# Nanobody design against UPF0102 protein H0V00_01605

The target was UPF0102 protein H0V00_01605, from the Terrabacteria group.

Target sequence: MTRTARQGLGAAGERLARRHLEEQGFTFLAANWRYAGGELDLVMRDGDVLIFVEVKTRRGERLGAAEESLTPVQAGRLLRAAQLFLAARPEFADTFWRIDLMAITLGPSGAVSRLTHIPNAVQSP

Starting nanobody, numbered sequentially along its chain: QVQLQESGGGLVQAGGSLRLSCAASGTDISLYIMGWYRQAPGKQREWVAGITRSGRTRYADFVKGRFTISRDNAKNTVFLQMNSLKPEDTAVYYCNRVLGGLPGGLPPWGKGTQVTVSS

Co-folded model of the target and the binder:
Amino acid sequence: MTRTARQGLGAAGERLARRHLEEQGFTFLAANWRYAGGELDLVMRDGDVLIFVEVKTRRGERLGAAEESLTPVQAGRLLRAAQLFLAARPEFADTFWRIDLMAITLGPSGAVSRLTHIPNAVQSP
Amino acid sequence: QVQLQESGGGLVQAGGSLRLSCAASGTDISLYIMGWYRQAPGKQREWVAGITRSGRTRYADFVKGRFTISRDNAKNTVFLQMNSLKPEDTAVYYCNRVLGGLPGGLPPWGKGTQVTVSS
């Protein structure tokens, strides 16, 4: 898969993730946030809790447990990015937050064949 | 050198109460959302309760109204009032600065305080 095709696949996955979460009653705040080396795919709100959502998207038959989990390196990156986001926004200084993972598998037609939402995907050591 | 010192644990019969305290040094807890966590033998540490800088609170589902988190920023101290204790609450309890919602915590951790609930 080429770099441009992976960028397109990721963007499609993020739009699908956002739509799914909005249907569940979450409110959208930001997408593709980048600042000071931190990167966040989606920032959503569930009531008074901020939800930082990492979106993993792939094509083909769903079978990879790795796409439905975060490595320690990925978790550390997300924790730092979440802290950077919060530090830049005083209005959220006193807000509970969490990091979720959404894993999306697209079938050959581009339709969603599997969507898994894993709340609290980043855990304290 | 951040230090967190938990105290107030002990042995109590089911239905009883305990009040846990967490004295912090090397950090100003008024700048943080604070939380209580617990770890039973052979299990992962789990979030119990959190309190924002302004005093808004959240609790894990298993608490079911039995615990109350509070803070005294002037004393740099966090508390957990534990009522209607059950044997399932047996664990080492830790306080920490919340690194996010559940289950985040910001190292270092204290030694914790043992809570043992007999049936």

All structures and binding changes here were computed predictions, not measurements.

## CDR2 and the target's aspartates

The binder was first altered by arginine 56 to tryptophan and arginine 58 to tyrosine. Both CDR2 arginines had formed salt bridges with target Asp48; Arg56 also hydrogen-bonded to the target's Asp94 backbone, and Arg58 lay against its Val49 and Phe96. The predicted grip loosened, so the starting design remained the baseline. No reliable pose emerged, perhaps because the large rings fitted poorly.

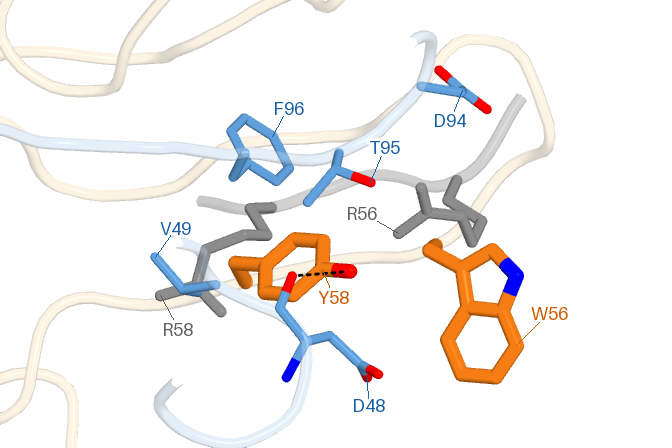
Arginine 56 to tryptophan and arginine 58 to tyrosine near Asp48, Asp94 and Phe96, with old side chains gray, new ones orange and target residues blue. Here and below, any dashes link polar atoms that lie close in one sampled model; the description keeps to bonds found in a majority of the models.

## CDR3, CDR2 and the strand at target Trp97

For glycine 101 to methionine, at a CDR3 position that only grazed target Trp97, the predicted binding call was a gain. Met101 nestled against target Val49, Phe96 and Trp97, paired backbones with Trp97 and made a backbone hydrogen bond to Asn120. Its flexible, nonpolar side chain probably covered hydrophobic surface that glycine had left bare. This variant became the baseline.

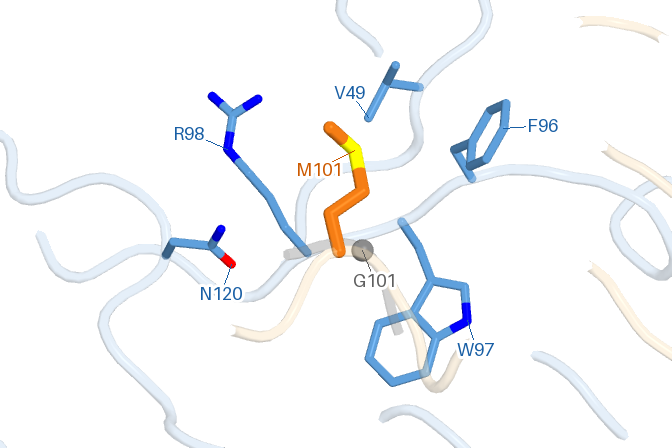
Glycine 101 to methionine beside target Val49, Phe96, Trp97 and Asn120.

Glycine 100 to leucine and glycine 104 to leucine replaced CDR3 residues that brushed target Trp97 and Ser124, respectively. Judged against the baseline, they conferred greatly diminished predicted binding. The complex could not be modelled reliably; the loop may have needed the compactness or flexibility of one or both glycines.

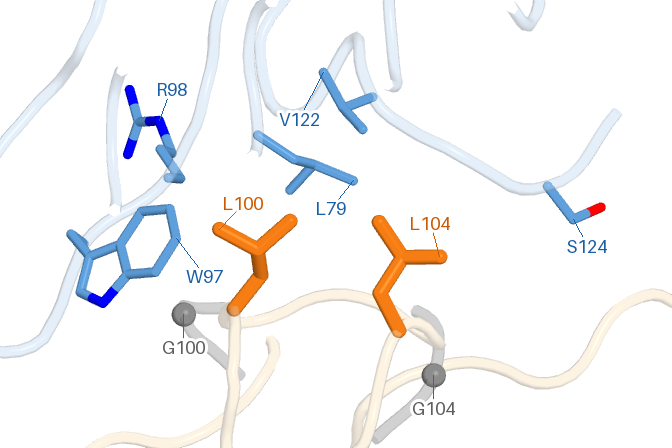
Glycine 100 to leucine and glycine 104 to leucine near target Leu79, Trp97 and Ser124.

The binder next received isoleucine 51 to phenylalanine, serine 54 to histidine and leucine 99 to histidine. Ile51 had skimmed target Phe96, Ser54 had hydrogen-bonded to target Asp94, and Leu99 had rested on target Leu79, Trp97 and Pro125. The modelled grip loosened sharply. With no dependable pose, crowding by any of the new rings was only a possible explanation.

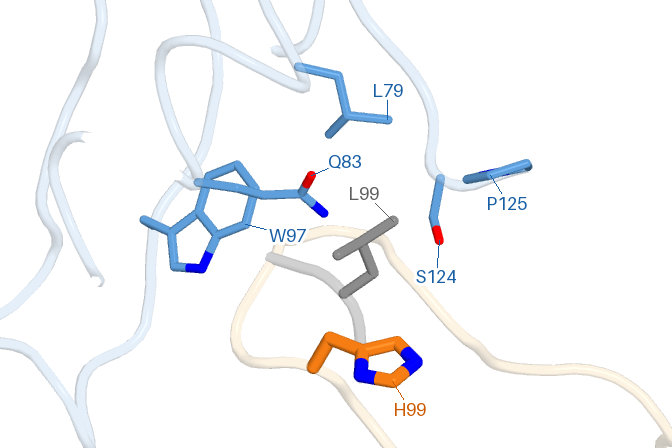
Leucine 99 to histidine among target Leu79, Gln83, Trp97 and Pro125.

Another variant combined arginine 53 to histidine, serine 54 to proline and leucine 99 to isoleucine. The first two positions held target Asp94 through backbone hydrogen bonds, while Leu99 lay by target Leu79 and Trp97. The predicted call was a large loss, and the pose was uncertain. Proline lacks both serine's hydroxyl and a backbone NH, which may have cost the hold on Asp94, though no edit was isolated.

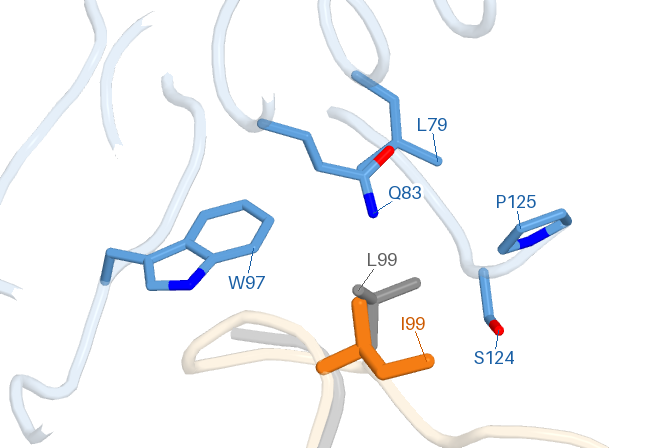
Leucine 99 to isoleucine, overlaid on the baseline pose near target Leu79, Trp97 and Pro125.

Glycine 50 to leucine and glycine 100 to proline, at positions lightly touching target Phe96 and Trp97, conferred far weaker predicted binding than the baseline. No trustworthy pose was found. Leucine may have lacked room, or proline may have constrained the CDR3 backbone.

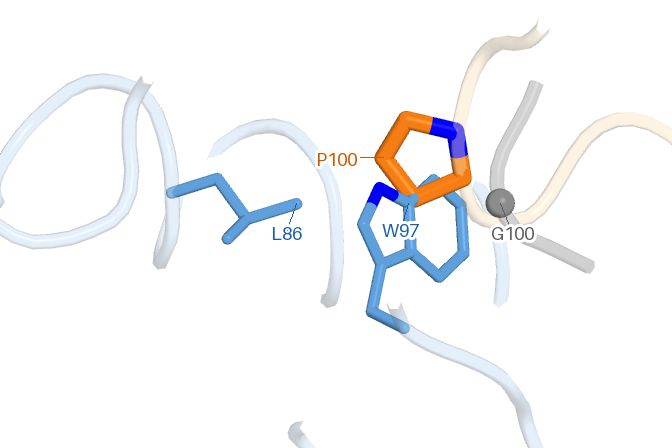
Glycine 100 to proline, overlaid on the baseline pose near target Leu86 and Trp97.

The binder was then altered by isoleucine 51 to valine, serine 54 to valine and glycine 104 to leucine, at positions meeting target Phe96, Asp94 and Ser124 in turn. Its predicted grip loosened. Val51 still grazed Phe96, and Leu104 reached target Leu79, Gln123 and Ser124, but Val54 kept only its backbone bond to Asp94. Losing the serine hydroxyl may have outweighed the added packing.

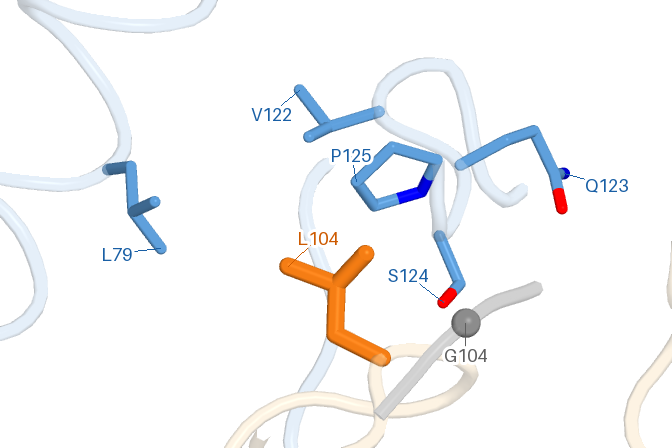
Glycine 104 to leucine beside target Leu79, Gln123 and Ser124.

For leucine 102 to isoleucine, where the leucine had leaned on target Val122, the computed call was essentially no change, and the baseline stood. Ile102 instead met target Val49 and Phe96 and paired backbones with Trp97. One hydrophobic contact had apparently been traded for others of similar worth.

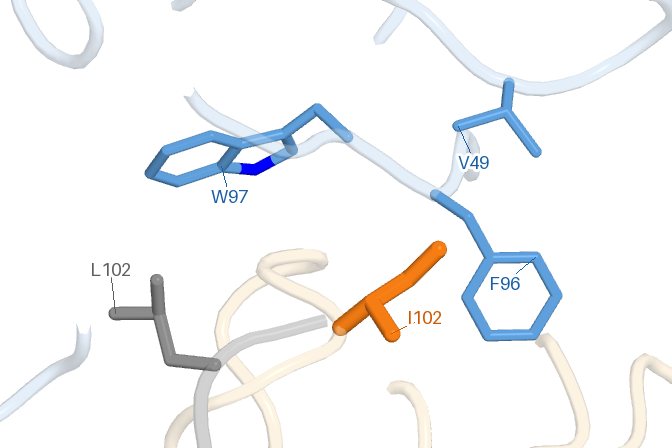
Leucine 102 to isoleucine near target Val49, Phe96 and Trp97, with the old binder overlaid on the new pose.

Leucine 99 to asparagine and methionine 101 to glycine replaced two residues lying against target Trp97, the first also touching Leu79 and Pro125, the second Val49 and Phe96. They conferred diminished predicted binding. Asn99 hydrogen-bonded to target Gln83, while Gly101 merely brushed target Trp97 and Arg98. The polar contact probably could not repay the lost hydrophobic cover, consistent with methionine's earlier benefit.

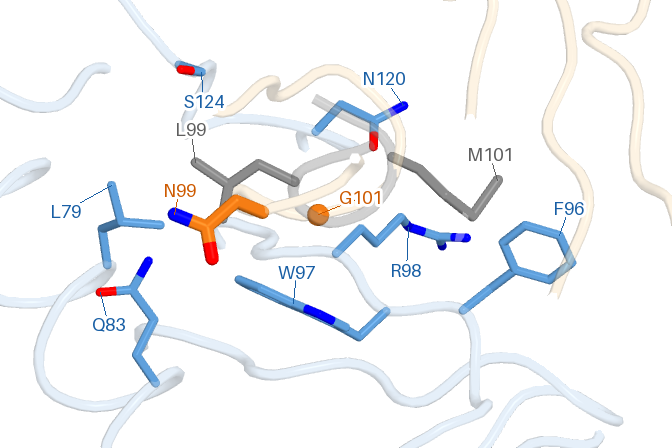
Leucine 99 to asparagine and methionine 101 to glycine around target Leu79, Gln83, Phe96 and Trp97.

## Around target Asp94 and Phe96

The next variant carried isoleucine 33 to leucine, isoleucine 51 to valine and arginine 58 to glutamate. Ile33, in CDR1, had sat against target Asp94 and Phe96, Ile51 had grazed Phe96, and Arg58 had formed a salt bridge with target Asp48. The predicted grip tightened, and this became the baseline.

Leu33 added contact with target Thr95, Val51 changed little, and Glu58 stayed against target Val49 and Phe96 despite bringing a like charge near Asp48. Elsewhere, binder Arg56 gained a salt bridge to target Asp94, Val98 reached target Phe96, and Met101 reached target Leu79 while giving up its backbone pairing with Trp97. This resettling may have driven the gain, but no single edit could be credited.

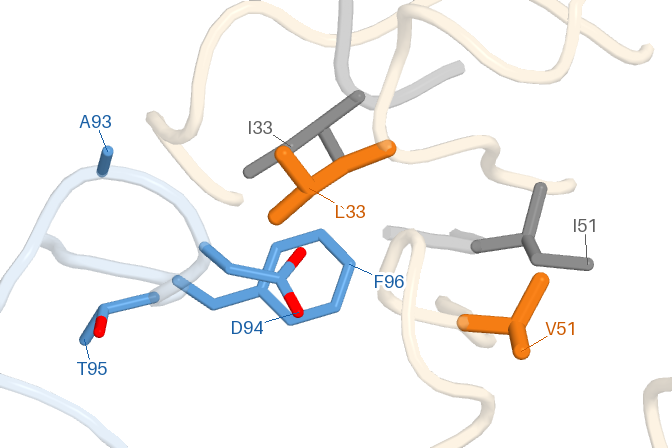
Isoleucine 33 to leucine and isoleucine 51 to valine near target Asp94, Thr95 and Phe96.

Valine 51 to tyrosine came with leucine 102 to arginine. Val51 hardly met target Phe96, whereas Leu102 now lay on target Phe96 and Arg98 and paired backbones with Trp97. The predicted call was a large loss. The pose was unresolved, but tyrosine may have been too bulky, or the new positive charge unwelcome beside Arg98.

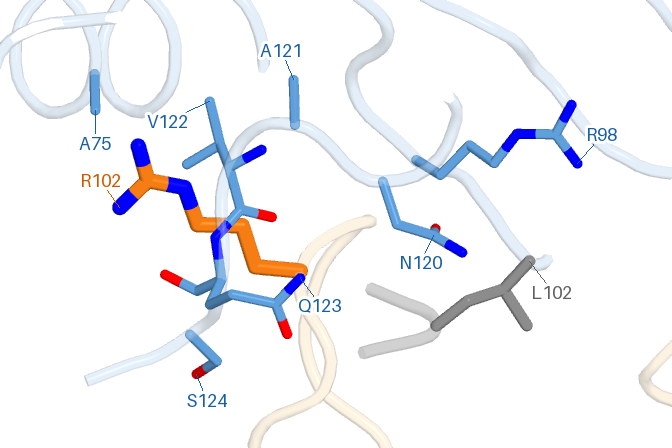
Leucine 102 to arginine, overlaid on the baseline pose near target Arg98, Asn120 and Val122.

Arginine 56 to histidine replaced a residue with salt bridges to target Asp48 and Asp94. It conferred no appreciable change in predicted binding and was not kept. His56 lay against Asp48 and hydrogen-bonded to it, suggesting that a polar partner could suffice here without the salt bridges.

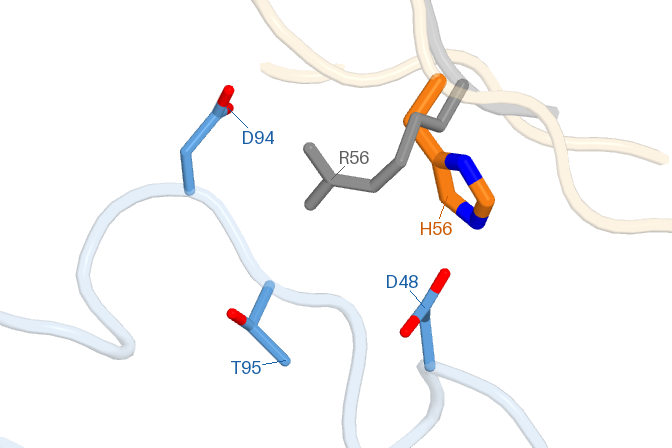
Arginine 56 to histidine beside target Asp48, Asp94 and Thr95.

## CDR1 and CDR3 along target Phe96 and Trp97

The binder was altered by glycine 100 to glutamine and leucine 102 to glutamate, both at positions that paired backbones with target Trp97. Its expected grip loosened greatly. No credible pose formed; a side chain at 100 may have disturbed the pairing, or glutamate may have been ill suited to the nonpolar ring of target Phe96.

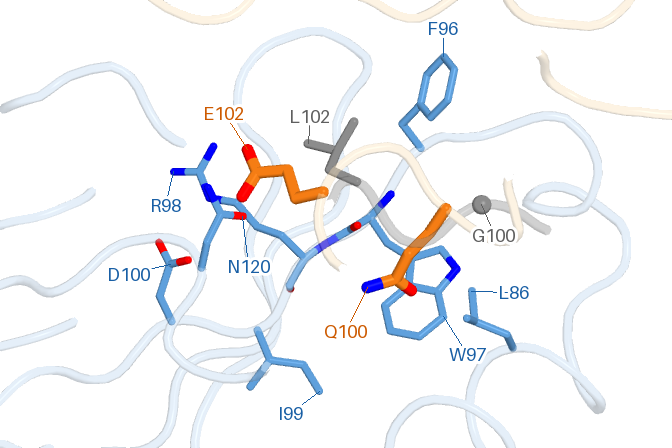
Glycine 100 to glutamine and leucine 102 to glutamate, overlaid on the baseline pose near target Phe96, Trp97 and Arg98.

Leucine 33 to isoleucine, glycine 50 to lysine and glycine 100 to glutamine changed residues that covered target Asp94 to Phe96, skimmed Phe96 and bonded to the Trp97 backbone, respectively. The predicted call was a large loss, without a reliable pose. Since earlier baselines had tolerated Ile33, the glycine replacements were the likelier cause.

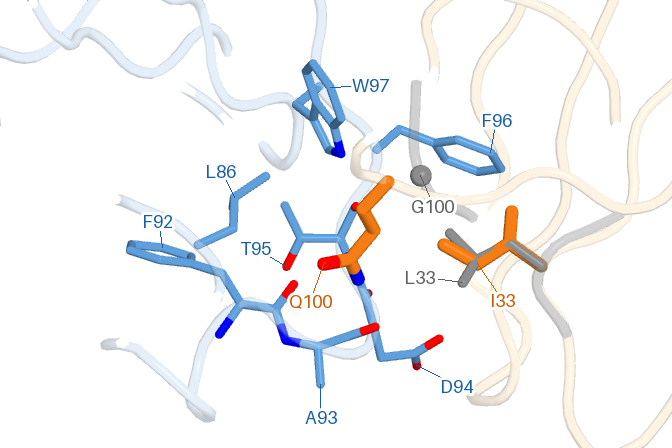
Leucine 33 to isoleucine and glycine 100 to glutamine, overlaid on the baseline pose near target Asp94, Phe96 and Trp97.

Leucine 33 to glutamine, alone, replaced the side chain resting on target Asp94, Thr95 and Phe96. It conferred much weaker predicted binding. Gln33 touched target Phe96 and Trp97 and hydrogen-bonded to the Trp97 backbone, but the pose shifted. Binder Arg53 lost its hold on target Asp94, salt bridge included, despite fresh contacts from Ser54, Arg56 and Leu99. A nonpolar residue at 33 seemed to keep CDR2 seated.

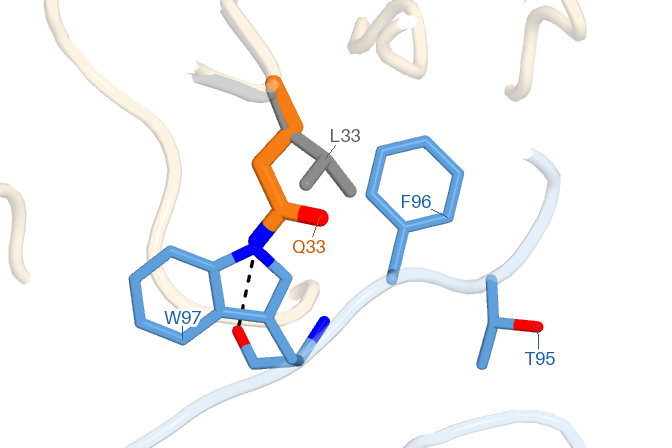
Leucine 33 to glutamine near target Thr95, Phe96 and Trp97, with the old binder overlaid on the new pose.

The binder was next altered by glycine 100 to tyrosine, at a backbone link to target Trp97. The modelled grip loosened. Tyr100 lay against target Leu79 and Trp97 and hydrogen-bonded to Gln83, but the backbone link vanished, and binder Met101 lost target Leu79, Val122 and Ser124. The ring probably displaced its neighbor, in keeping with the losses whenever position 100 gained a side chain.

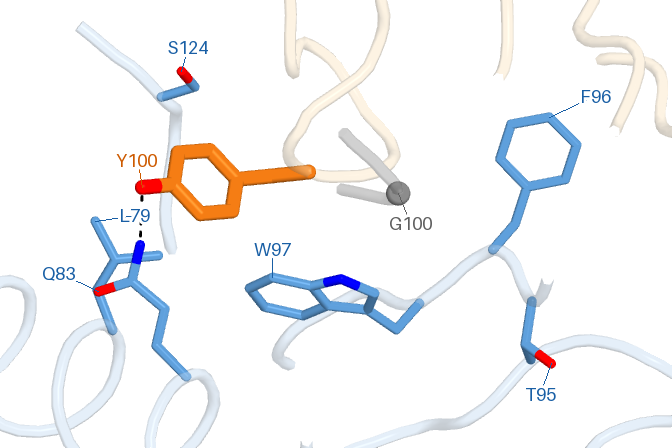
Glycine 100 to tyrosine among target Leu79, Gln83 and Trp97.

Leucine 102 to isoleucine was paired with proline 103 to glycine. Leu102 had touched target Phe96 and Arg98, and Pro103 target Asn120 and Gln123. The predicted call was a gain, and both edits were kept. Ile102 retained the backbone pairing with target Trp97 and lay against Phe96 and Trp97, while Gly103 only brushed Gln123. Glycine may have freed the loop to settle, but isoleucine had been tested alone only on an earlier baseline, so credit remained shared.

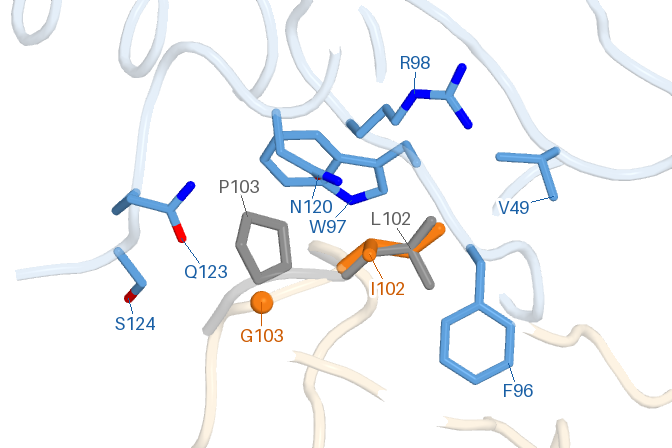
Leucine 102 to isoleucine and proline 103 to glycine near target Phe96, Trp97 and Gln123.

## The interface as a whole

That variant was the best overall, with a confidently modelled interface and far stronger predicted binding than the start. It carried Leu33, Val51, Glu58, Met101, Ile102 and Gly103.

Final sequence: QVQLQESGGGLVQAGGSLRLSCAASGTDISLYLMGWYRQAPGKQREWVAGVTRSGRTEYADFVKGRFTISRDNAKNTVFLQMNSLKPEDTAVYYCNRVLGMIGGGLPPWGKGTQVTVSS

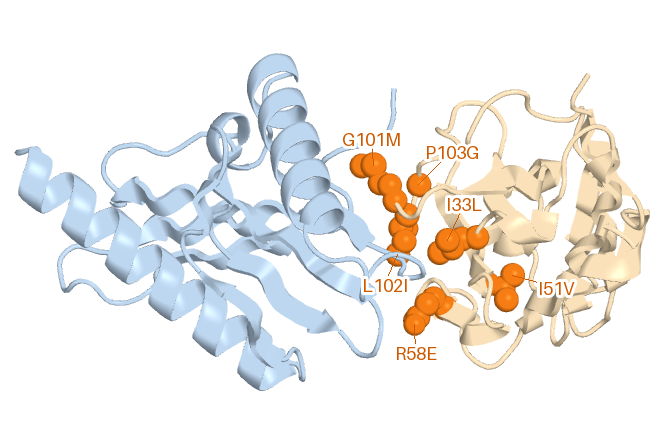
The final complex, with the target pale blue, the binder pale orange and side chains differing from the start as orange spheres.

The predictions favored nonpolar cover over target Phe96 and Trp97. In the binder, that meant leucine or isoleucine at 33, Val98, methionine at 101, and isoleucine or leucine at 102, with the backbones of 100 and 102 pairing with Trp97. They also favored a CDR2 hold on target Asp94 through Thr52, Arg53, Ser54 and Arg56. Histidine served about as well at 56, and position 58 needed no positive charge.

The clearest things to avoid, each tested alone, were polar glutamine at 33 and bulky tyrosine at 100, where the predictions consistently preferred glycine. Combined edits gave weaker warnings against replacing Gly50, Ser54, Leu99 or Gly104, placing aromatic rings at 51 or large ones at both 56 and 58, and putting a charge at 102.